Target, a phosphoesterase from the Terrabacteria group: MTARIAVLSDVHGNALALEAVRKAIRKEKPDAILVAGDHALNGPDPVGAIAVLREMETEGAIIVQGNTDIAVADADYGAAFPWMAEGVPDPLRIAAEWAHNALDDEALSWLRRLPAERRLRIGETLVLVTHASPGSQTAGFDKDLDAGTTLERMSRTDARIICCGHTHLPEVRDFGWKQIVNDGSAGYVFDGDPTASWALVTLDDETVTAEIRRAEFDVLAVANAVSARSLPGDVYRAATIRTGKLVR

Starting nanobody, numbered sequentially along its chain: QVQLVESGGGLVQPGGSLRLSCAASGFSISDYNMGWYRQAPGKQRELVARFYNSGKTYYADSVKGRFTISGDNAKNTVYLQMNSLKPEDTAVYYCNALTAPTPGRTYYVLYWGQGTQVTVSS

Predicted starting complex, target first:
């Protein structure tokens, strides 16, 4: 029995990118849609992004919370950014506050109540959607992560397929007995290609294949909308969106 | 023990009608997004119609206006009413069910039926 699963994440308030990915996903007519967190922080339209995601949820999308969603909903920067032991930089805090203040109570409640992980069983195949890695919204599958730590993080779930984001760098890793499918980022990608990134997973009995897909959106319009906010750090966020390269 | 069992397939002349049934056991269809797919020989399986838990429906362009998906929660059964049938509707028709999202739910399942043959020929 076959199944097709669309995976996206890290929309980061980029509603135009999300709309483009949604349109591309509809053409593939997947059996399930997984959304791996980080919906609101950084981009210029967290209201629009959440509205589209909630509509997708009514159509069956399976959505989890990312670490930046905690920052936006609850201002819990310790939980969201544990590596910043001496506090978060003002540009990050101000961007999180801006997104929080743009969202109404219903949208904030929605972000707050999302579970950290969700599991999908298709026949004998178990699929996990999580933001960073099994059991963690913050400890991801970075490209330079050592093999021992990679295997330890993979072992925290019985799922055959781990669908995630967080790194903003799309990557499919096939270990034979388990796969890691990192969709990259729909709205705030760092791989040098400014188009939106998402993934298509195909199950054909015991065979799992996954491929990274791209969707074009009006990159300049989004970058200009970020610049128009004039928040601290927006010049770098706009440059990141424009180029697909993380600019600090 | 979960099952989806399709029935109602058969041989029909062009222009005729059939009603497919998908009887579910082991879960309530009201908690699921229900769908009908079809697969002709040598072709990929394609989505025909879907009934979302939200109340929305979807129909493939090739069947709009001719096919209707519906559910009967009391009988735990989903139907596909197929009217004005054409030879290109010939396929095995499959029902599926995907757990509908709700707040707090962390476990989802996608179930498939075994299929029922529909043949449209003169």
């Amino acid at each position: 029995m076959t199944a097709r699963i669309a995976v996206l994440s890290d929309v980061h308030g980029n509603a135009l990118a999300l709309e483009a990915v949604r349109k591309a996903i509809r053409k593939e007519k997947p059996d399930a849609i997984l959304v791996a967190g980080d919906h609101a922080l950084n981009g210029p339209d967290p209201v629009g992004a959440i509205a589209v995601l909630r509509e997708m949820e009514t159509e069956g999308a399976i959505i989890v919370q990312g670490n930046t969603d905690i920052a936006v909903a609850d201002a819990d920067y310790g939980a969201a950014f544990p590596w910043m032991a001496e506090g978060v930089p003002d540009p990050l805090r101000i961007a999180a506050e801006w997104a929080h203040n743009a969202l109404d109570d219903e949208a904030l409640s929605w972000l707050r109540r999302l579970p950290a992980e969700r599991r999908l069983r298709i026949g004998e195949t178990l699929v996990l959607v999580t933001h960073a890695s099994p059991g963690s919204q913050t400890a991801g599958f970075d490209k330079d992560l050592d093999a021992g730590t990679t295997l330890e993080r993979m072992s925290r779930t019985d799922a055959r397929i781990i669908c995630c984001g967080h790194t903003h760098l799309p990557e499919v890793r096939d270990f034979g007995w388990k796969q890691i499918v990192n969709d990259g980022s729909a709205g705030y990608v760092f791989d040098g290609d400014p188009t939106a990134s998402w993934a298509l997973v195909t199950l054909d009995d015991e065979t799992v294949t996954a491929e990274i897909r791209r969707a074009e959106f009006d990159v300049l319009a989004v970058a200009n909308a970020v610049s128009a906010r004039s928040l601290p750090g927006d010049v770098y966020r706009a440059a990141t969106i424009r180029t697909g390269k993380l600019v600090r | 023990q979960v099952q989806l069992v399709e029935s109602g397939g058969g041989l029909v002349q062009p222009g005729g009608s059939l009603r497919l049934s998908c009887a579910a056991s082991g879960f309530s269809i009201s908690d699921y997004n229900m769908g009908w797919y079809r697969q002709a020989p040598g072709k990929q399986r394609e989505l025909v119609a879907r009934f979302y838990n939200s109340g929305k429906t979807y129909y493939a362009d090739s069947v709009k206006g001719r096919f209707t998906i519906s559910g009967d929660n009391a009988k735990n059964t989903v139907y596909l009413q197929m009217n004005s049938l054409k030879p290109e509707d010939t396929a095995v028709y499959y029902c599926n069910a995907l757990t509908a999202p709700t707040p707090g739910r962390t476990y989802y399942v996608l179930y498939w039926g075994q299929g029922t043959q529909v043949t449209v020929s003169s």

All structures and outcomes here were computed from models of the binding interface, not measured.

The first mutant was R50S+L98F+T102V. In the starting binder, CDR2 residue R50 grazed target P30 and D31, while in CDR3, L98 rested on target A32 and the T102 backbone hydrogen-bonded to target R118. The mutant ranked far lower than the start and could not be placed reliably on the target. Phenylalanine may have been too bulky at 98, but any of the substitutions could have been responsible.

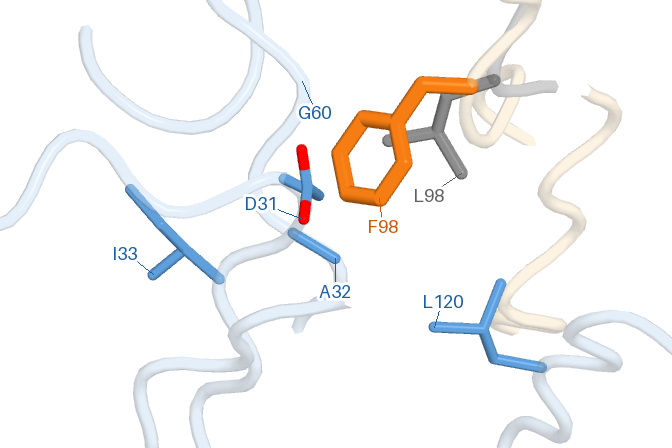
L98F laid onto the starting pose near target D31, A32 and L120, with the old side chain gray, the new one orange and target residues blue. The close-ups each come from a single predicted structure, whose polar contacts are dashed; the text goes by what most predictions agree on, which may be fewer bonds.

L98I+G104R+L110P altered CDR3 alone. L98 lay against target A32, and G104 brushed target R118. L110 packed against target D31 and I122 and paired its backbone with that of target R121. The combination was predicted to be very damaging, and no dependable pose emerged. Proline lacks an amide hydrogen and fits strands poorly, so it plausibly disrupted the pairing, although its effect was not isolated.

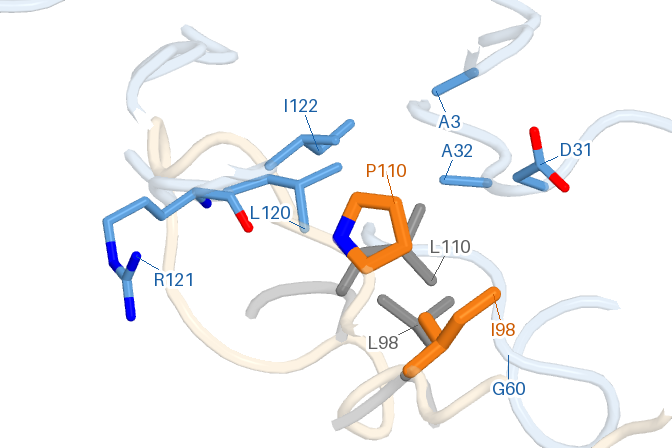
L110P and L98I overlaid on the starting pose, with target D31, A32, R121 and I122.

Y107D replaced a CDR3 tyrosine that lay against target R119 and R121 and hydrogen-bonded to the latter. The modelled interaction got stronger, and this mutant became the incumbent. D107 formed a salt bridge with target R119, while binder V109 stopped packing against target R121. Beside two arginines, a negative charge was probably worth more than an aromatic ring.

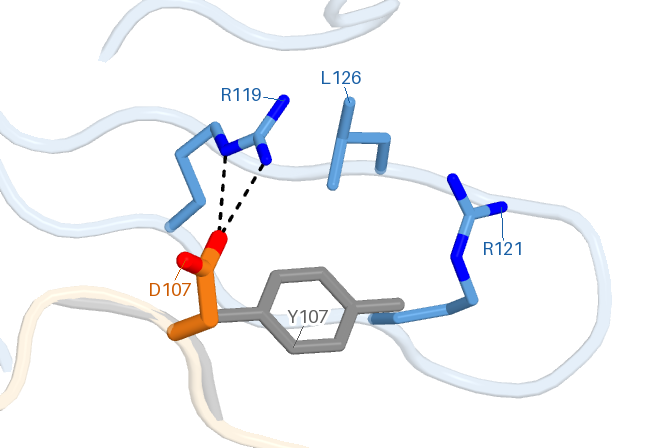
Y107D with target R119, R121 and L126.

Y108W changed the next residue, which nestled against target I62, R118 and L120, hydrogen-bonded to R118, and paired with the target backbone at R119 and R121. It ranked higher and was carried forward with Y107D. Tryptophan gave up the R118 hydrogen bond but kept the packing and pairing, its larger ring perhaps covering this partly hydrophobic patch better. Elsewhere, binder N33 and N53 gained hydrogen bonds to the target backbone at E59 and T58, respectively. Binder R45 lost its links to target T2 and D31, binder Y52 left target E59, and binder K56 approached the like-charged target R26.

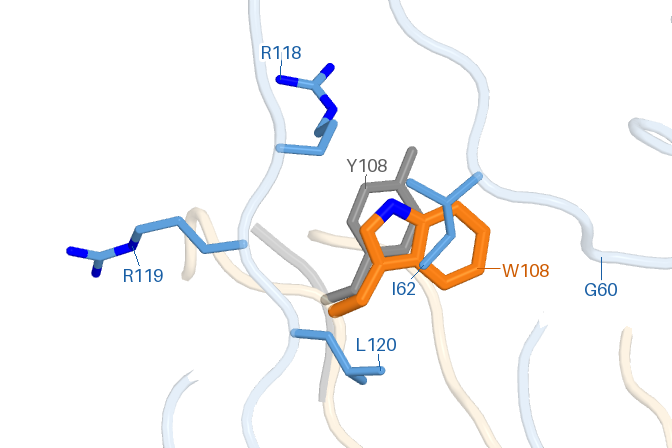
Y108W among target I62, R118, R119 and L120.

S28T+Y32N+V109Y changed two CDR1 residues with no lasting target contact, plus a CDR3 valine that only skimmed target L120 and R121. The set was predicted to be tolerated, ranking about level with the incumbent, which stayed. Y109 leaned on target R121 and binder Y52 returned to target E59, while binder N53 lost its hydrogen bond and K56 moved away from target R26. Gains and losses may have cancelled.

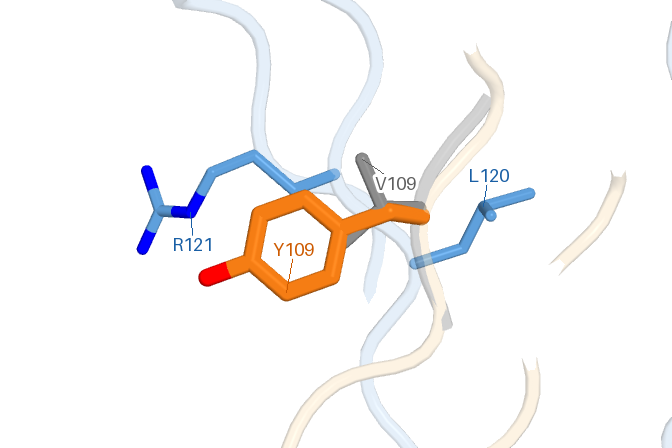
V109Y, from S28T+Y32N+V109Y, beside target L120 and R121.

V109Y was then made alone, replacing the same light contact with target L120 and R121. It was far inferior to the incumbent by the score. The tyrosine again lay against target R121, so the contacts did not explain the drop. The comparison suggested that S28T, Y32N or both had offset a cost of Y109.

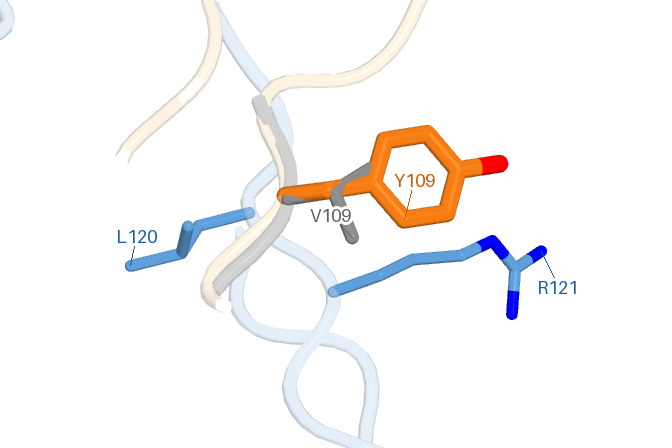
The single substitution V109Y with target L120 and R121.

N53D put a charge on the CDR2 residue that hydrogen-bonded to the backbone of target T58. The modelled interaction got weaker. D53 made only glancing contact with T58, and binder K56 no longer sat near target R26. Aspartate's side chain cannot donate a hydrogen bond as asparagine's can, and it may also have been repelled by target E55 and E59.

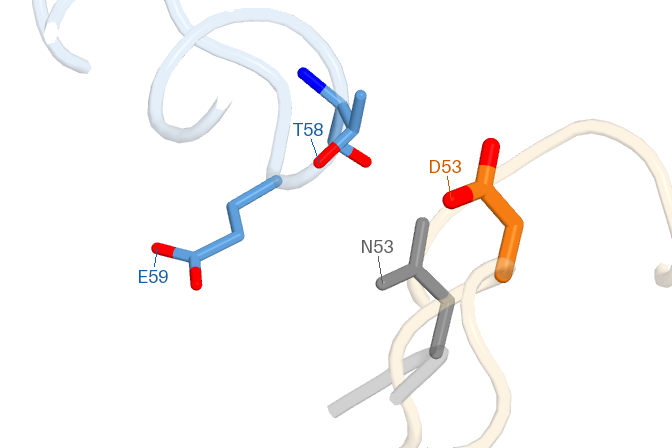
N53D next to target T58 and E59.

In N33H+W108Y+V109D, the outgoing N33 had bonded to the backbone of target E59, W108 had covered target I62, R118 and L120, and V109 had grazed target L120 and R121. This mutant ranked far lower. The pose shifted, H33 lost the hydrogen bond, and D109 made no salt bridge, though Y108 regained its bond to target R118. Binder Y37, L47 and R50 lost contacts along target K29–D31, while binder R45 engaged target T2 and D31, and binder E46 reached target K29. The cost could not be assigned to one substitution, although tyrosine had already trailed tryptophan at 108.

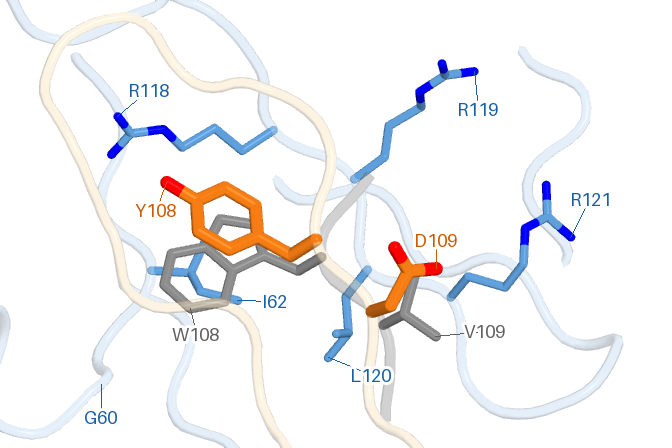
W108Y and V109D with target I62, R118, L120 and R121.

V109Q placed a longer, polar side chain where valine had brushed target L120 and R121. It was predicted to be strongly damaging. Q109 packed against target R121 and binder N33 against target E59, which left the result unexplained. As with V109Y, more contact with R121 was evidently not enough.

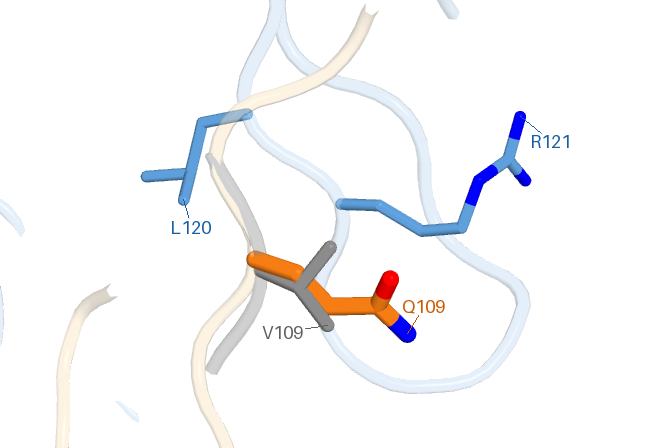
V109Q beside target L120 and R121.

R50I+Y58L+L110I replaced three engaged residues. In the incumbent, R50 bonded to the backbone of target P30 and formed a salt bridge with target D31. Y58 packed against and hydrogen-bonded to target K29, and L110 contacted target D31, R121 and I122. The modelled interaction became much weaker, with no trustworthy pose. Lost polar contacts or a poorly fitting β-branched residue at 110 could each have contributed.

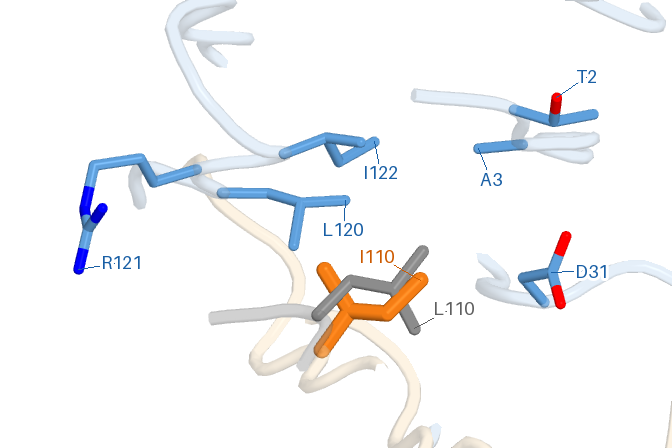
L110I laid onto the incumbent's pose, near target D31, R121 and I122.

Y32N+S54N+V109Y combined substitutions at Y32 and CDR2 residue S54, neither in steady contact with the target, with one at the valine skimming target L120 and R121. It was superior by the score and became the incumbent. N54 rested on and hydrogen-bonded to target T58, and Y109 lay against target R121. Binder R45 bonded to target T2 and binder Y52 regained target E59, while binder N53 lost its bond and K56 drew away from target R26. The contrast with S28T+Y32N+V109Y pointed to N54's longer reach as the likely benefit, though those mutants also differed at 28.

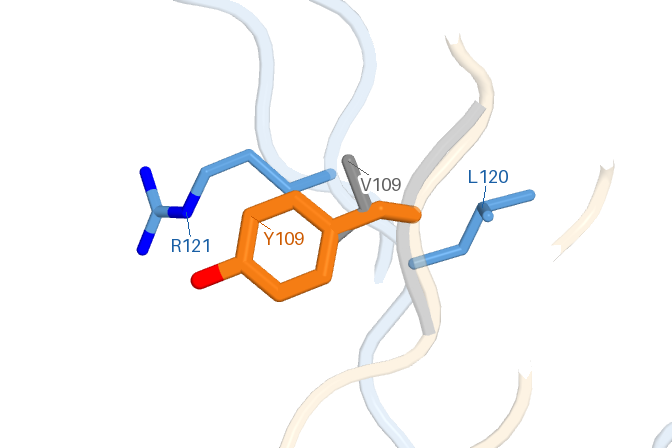
V109Y, from Y32N+S54N+V109Y, with target L120 and R121.

W108F put a smaller ring on the patch formed by target I62, R118 and L120. It ranked lower than the new incumbent. F108 kept the same partners and backbone pairing, but binder L98 came off target A32. Together with the tyrosine result, this suggested that the patch preferred tryptophan's broader surface.

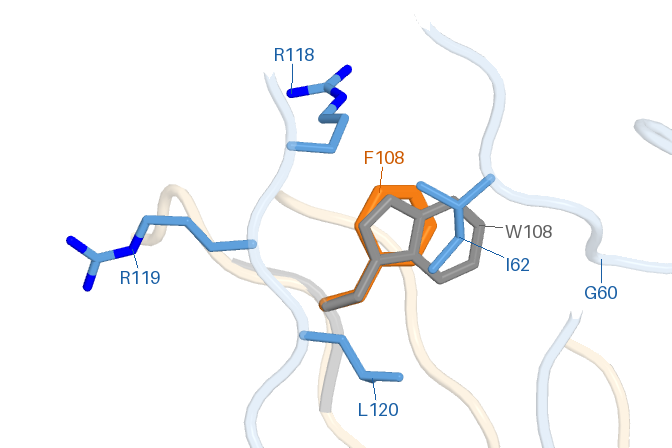
W108F among target I62, R118 and L120.

P101L replaced a CDR3 proline that by now only grazed target R118. The mutant was far inferior by the score. L101 found no stable contact, and salt bridges were lost between binder K56 and target E59 and between binder D107 and target R121, although binder W112 gained packing against target D31. Proline's rigidity may have held the loop in a shape that supported contacts elsewhere.

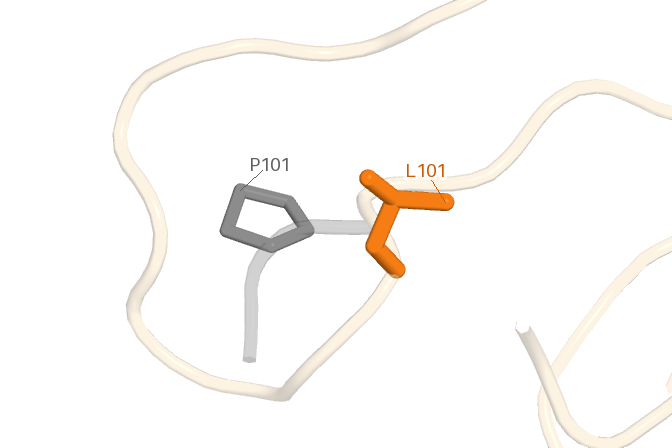
P101L with the old binder laid onto the new pose and no target residue close enough to draw.

L110E introduced an acid where leucine packed against target D31 and I122 and paired with the backbone of target R121. The substitution was predicted to be severely damaging, and the binder's placement became uncertain. Glutamate probably sacrificed hydrophobic contact with I122 while bringing a like charge up to D31.

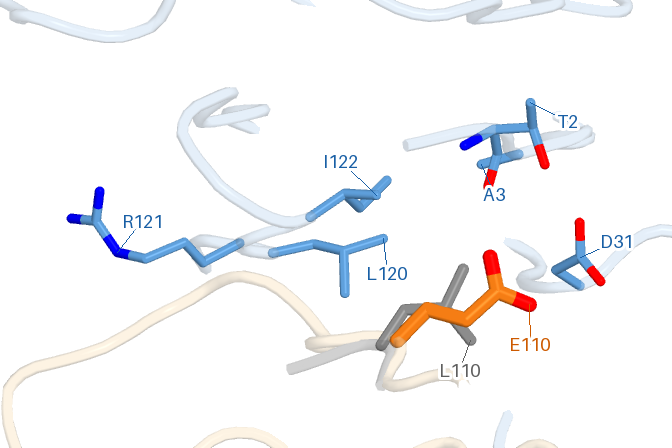
L110E overlaid on the incumbent's pose, with target D31, R121 and I122.

The best design carried Y32N+S54N+Y107D+Y108W+V109Y, ranked far higher than the start and had a confidently predicted interface.

Its sequence was: QVQLVESGGGLVQPGGSLRLSCAASGFSISDNNMGWYRQAPGKQRELVARFYNNGKTYYADSVKGRFTISGDNAKNTVYLQMNSLKPEDTAVYYCNALTAPTPGRTDWYLYWGQGTQVTVSS

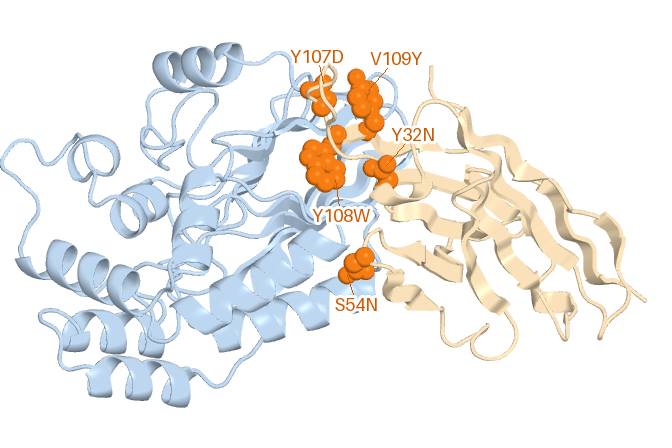
The whole final complex, with the target pale blue, the binder pale orange and side chains that differ from the start as orange spheres.

Overall, the predictions favored a CDR3 paired backbone to backbone with the target's R119–R121 strand, with aspartate at 107 facing the arginines, tryptophan at 108 over target I62, R118 and L120, and leucine at 110 against target I122. On the target's helix, they favored a neutral amide at binder 54 for T58, and retained binder K56 opposite E55 and E59. Binder Y37, L47, R50 and Y58 covered target K29–D31, while binder R45 and W112 met the target's N-terminus. The predictions argued against acids at binder 53 or 110, smaller rings at 108, leucine in place of P101, and tyrosine or glutamine alone at 109. Y109 was accommodated only in mutants that also carried Y32N and a further substitution.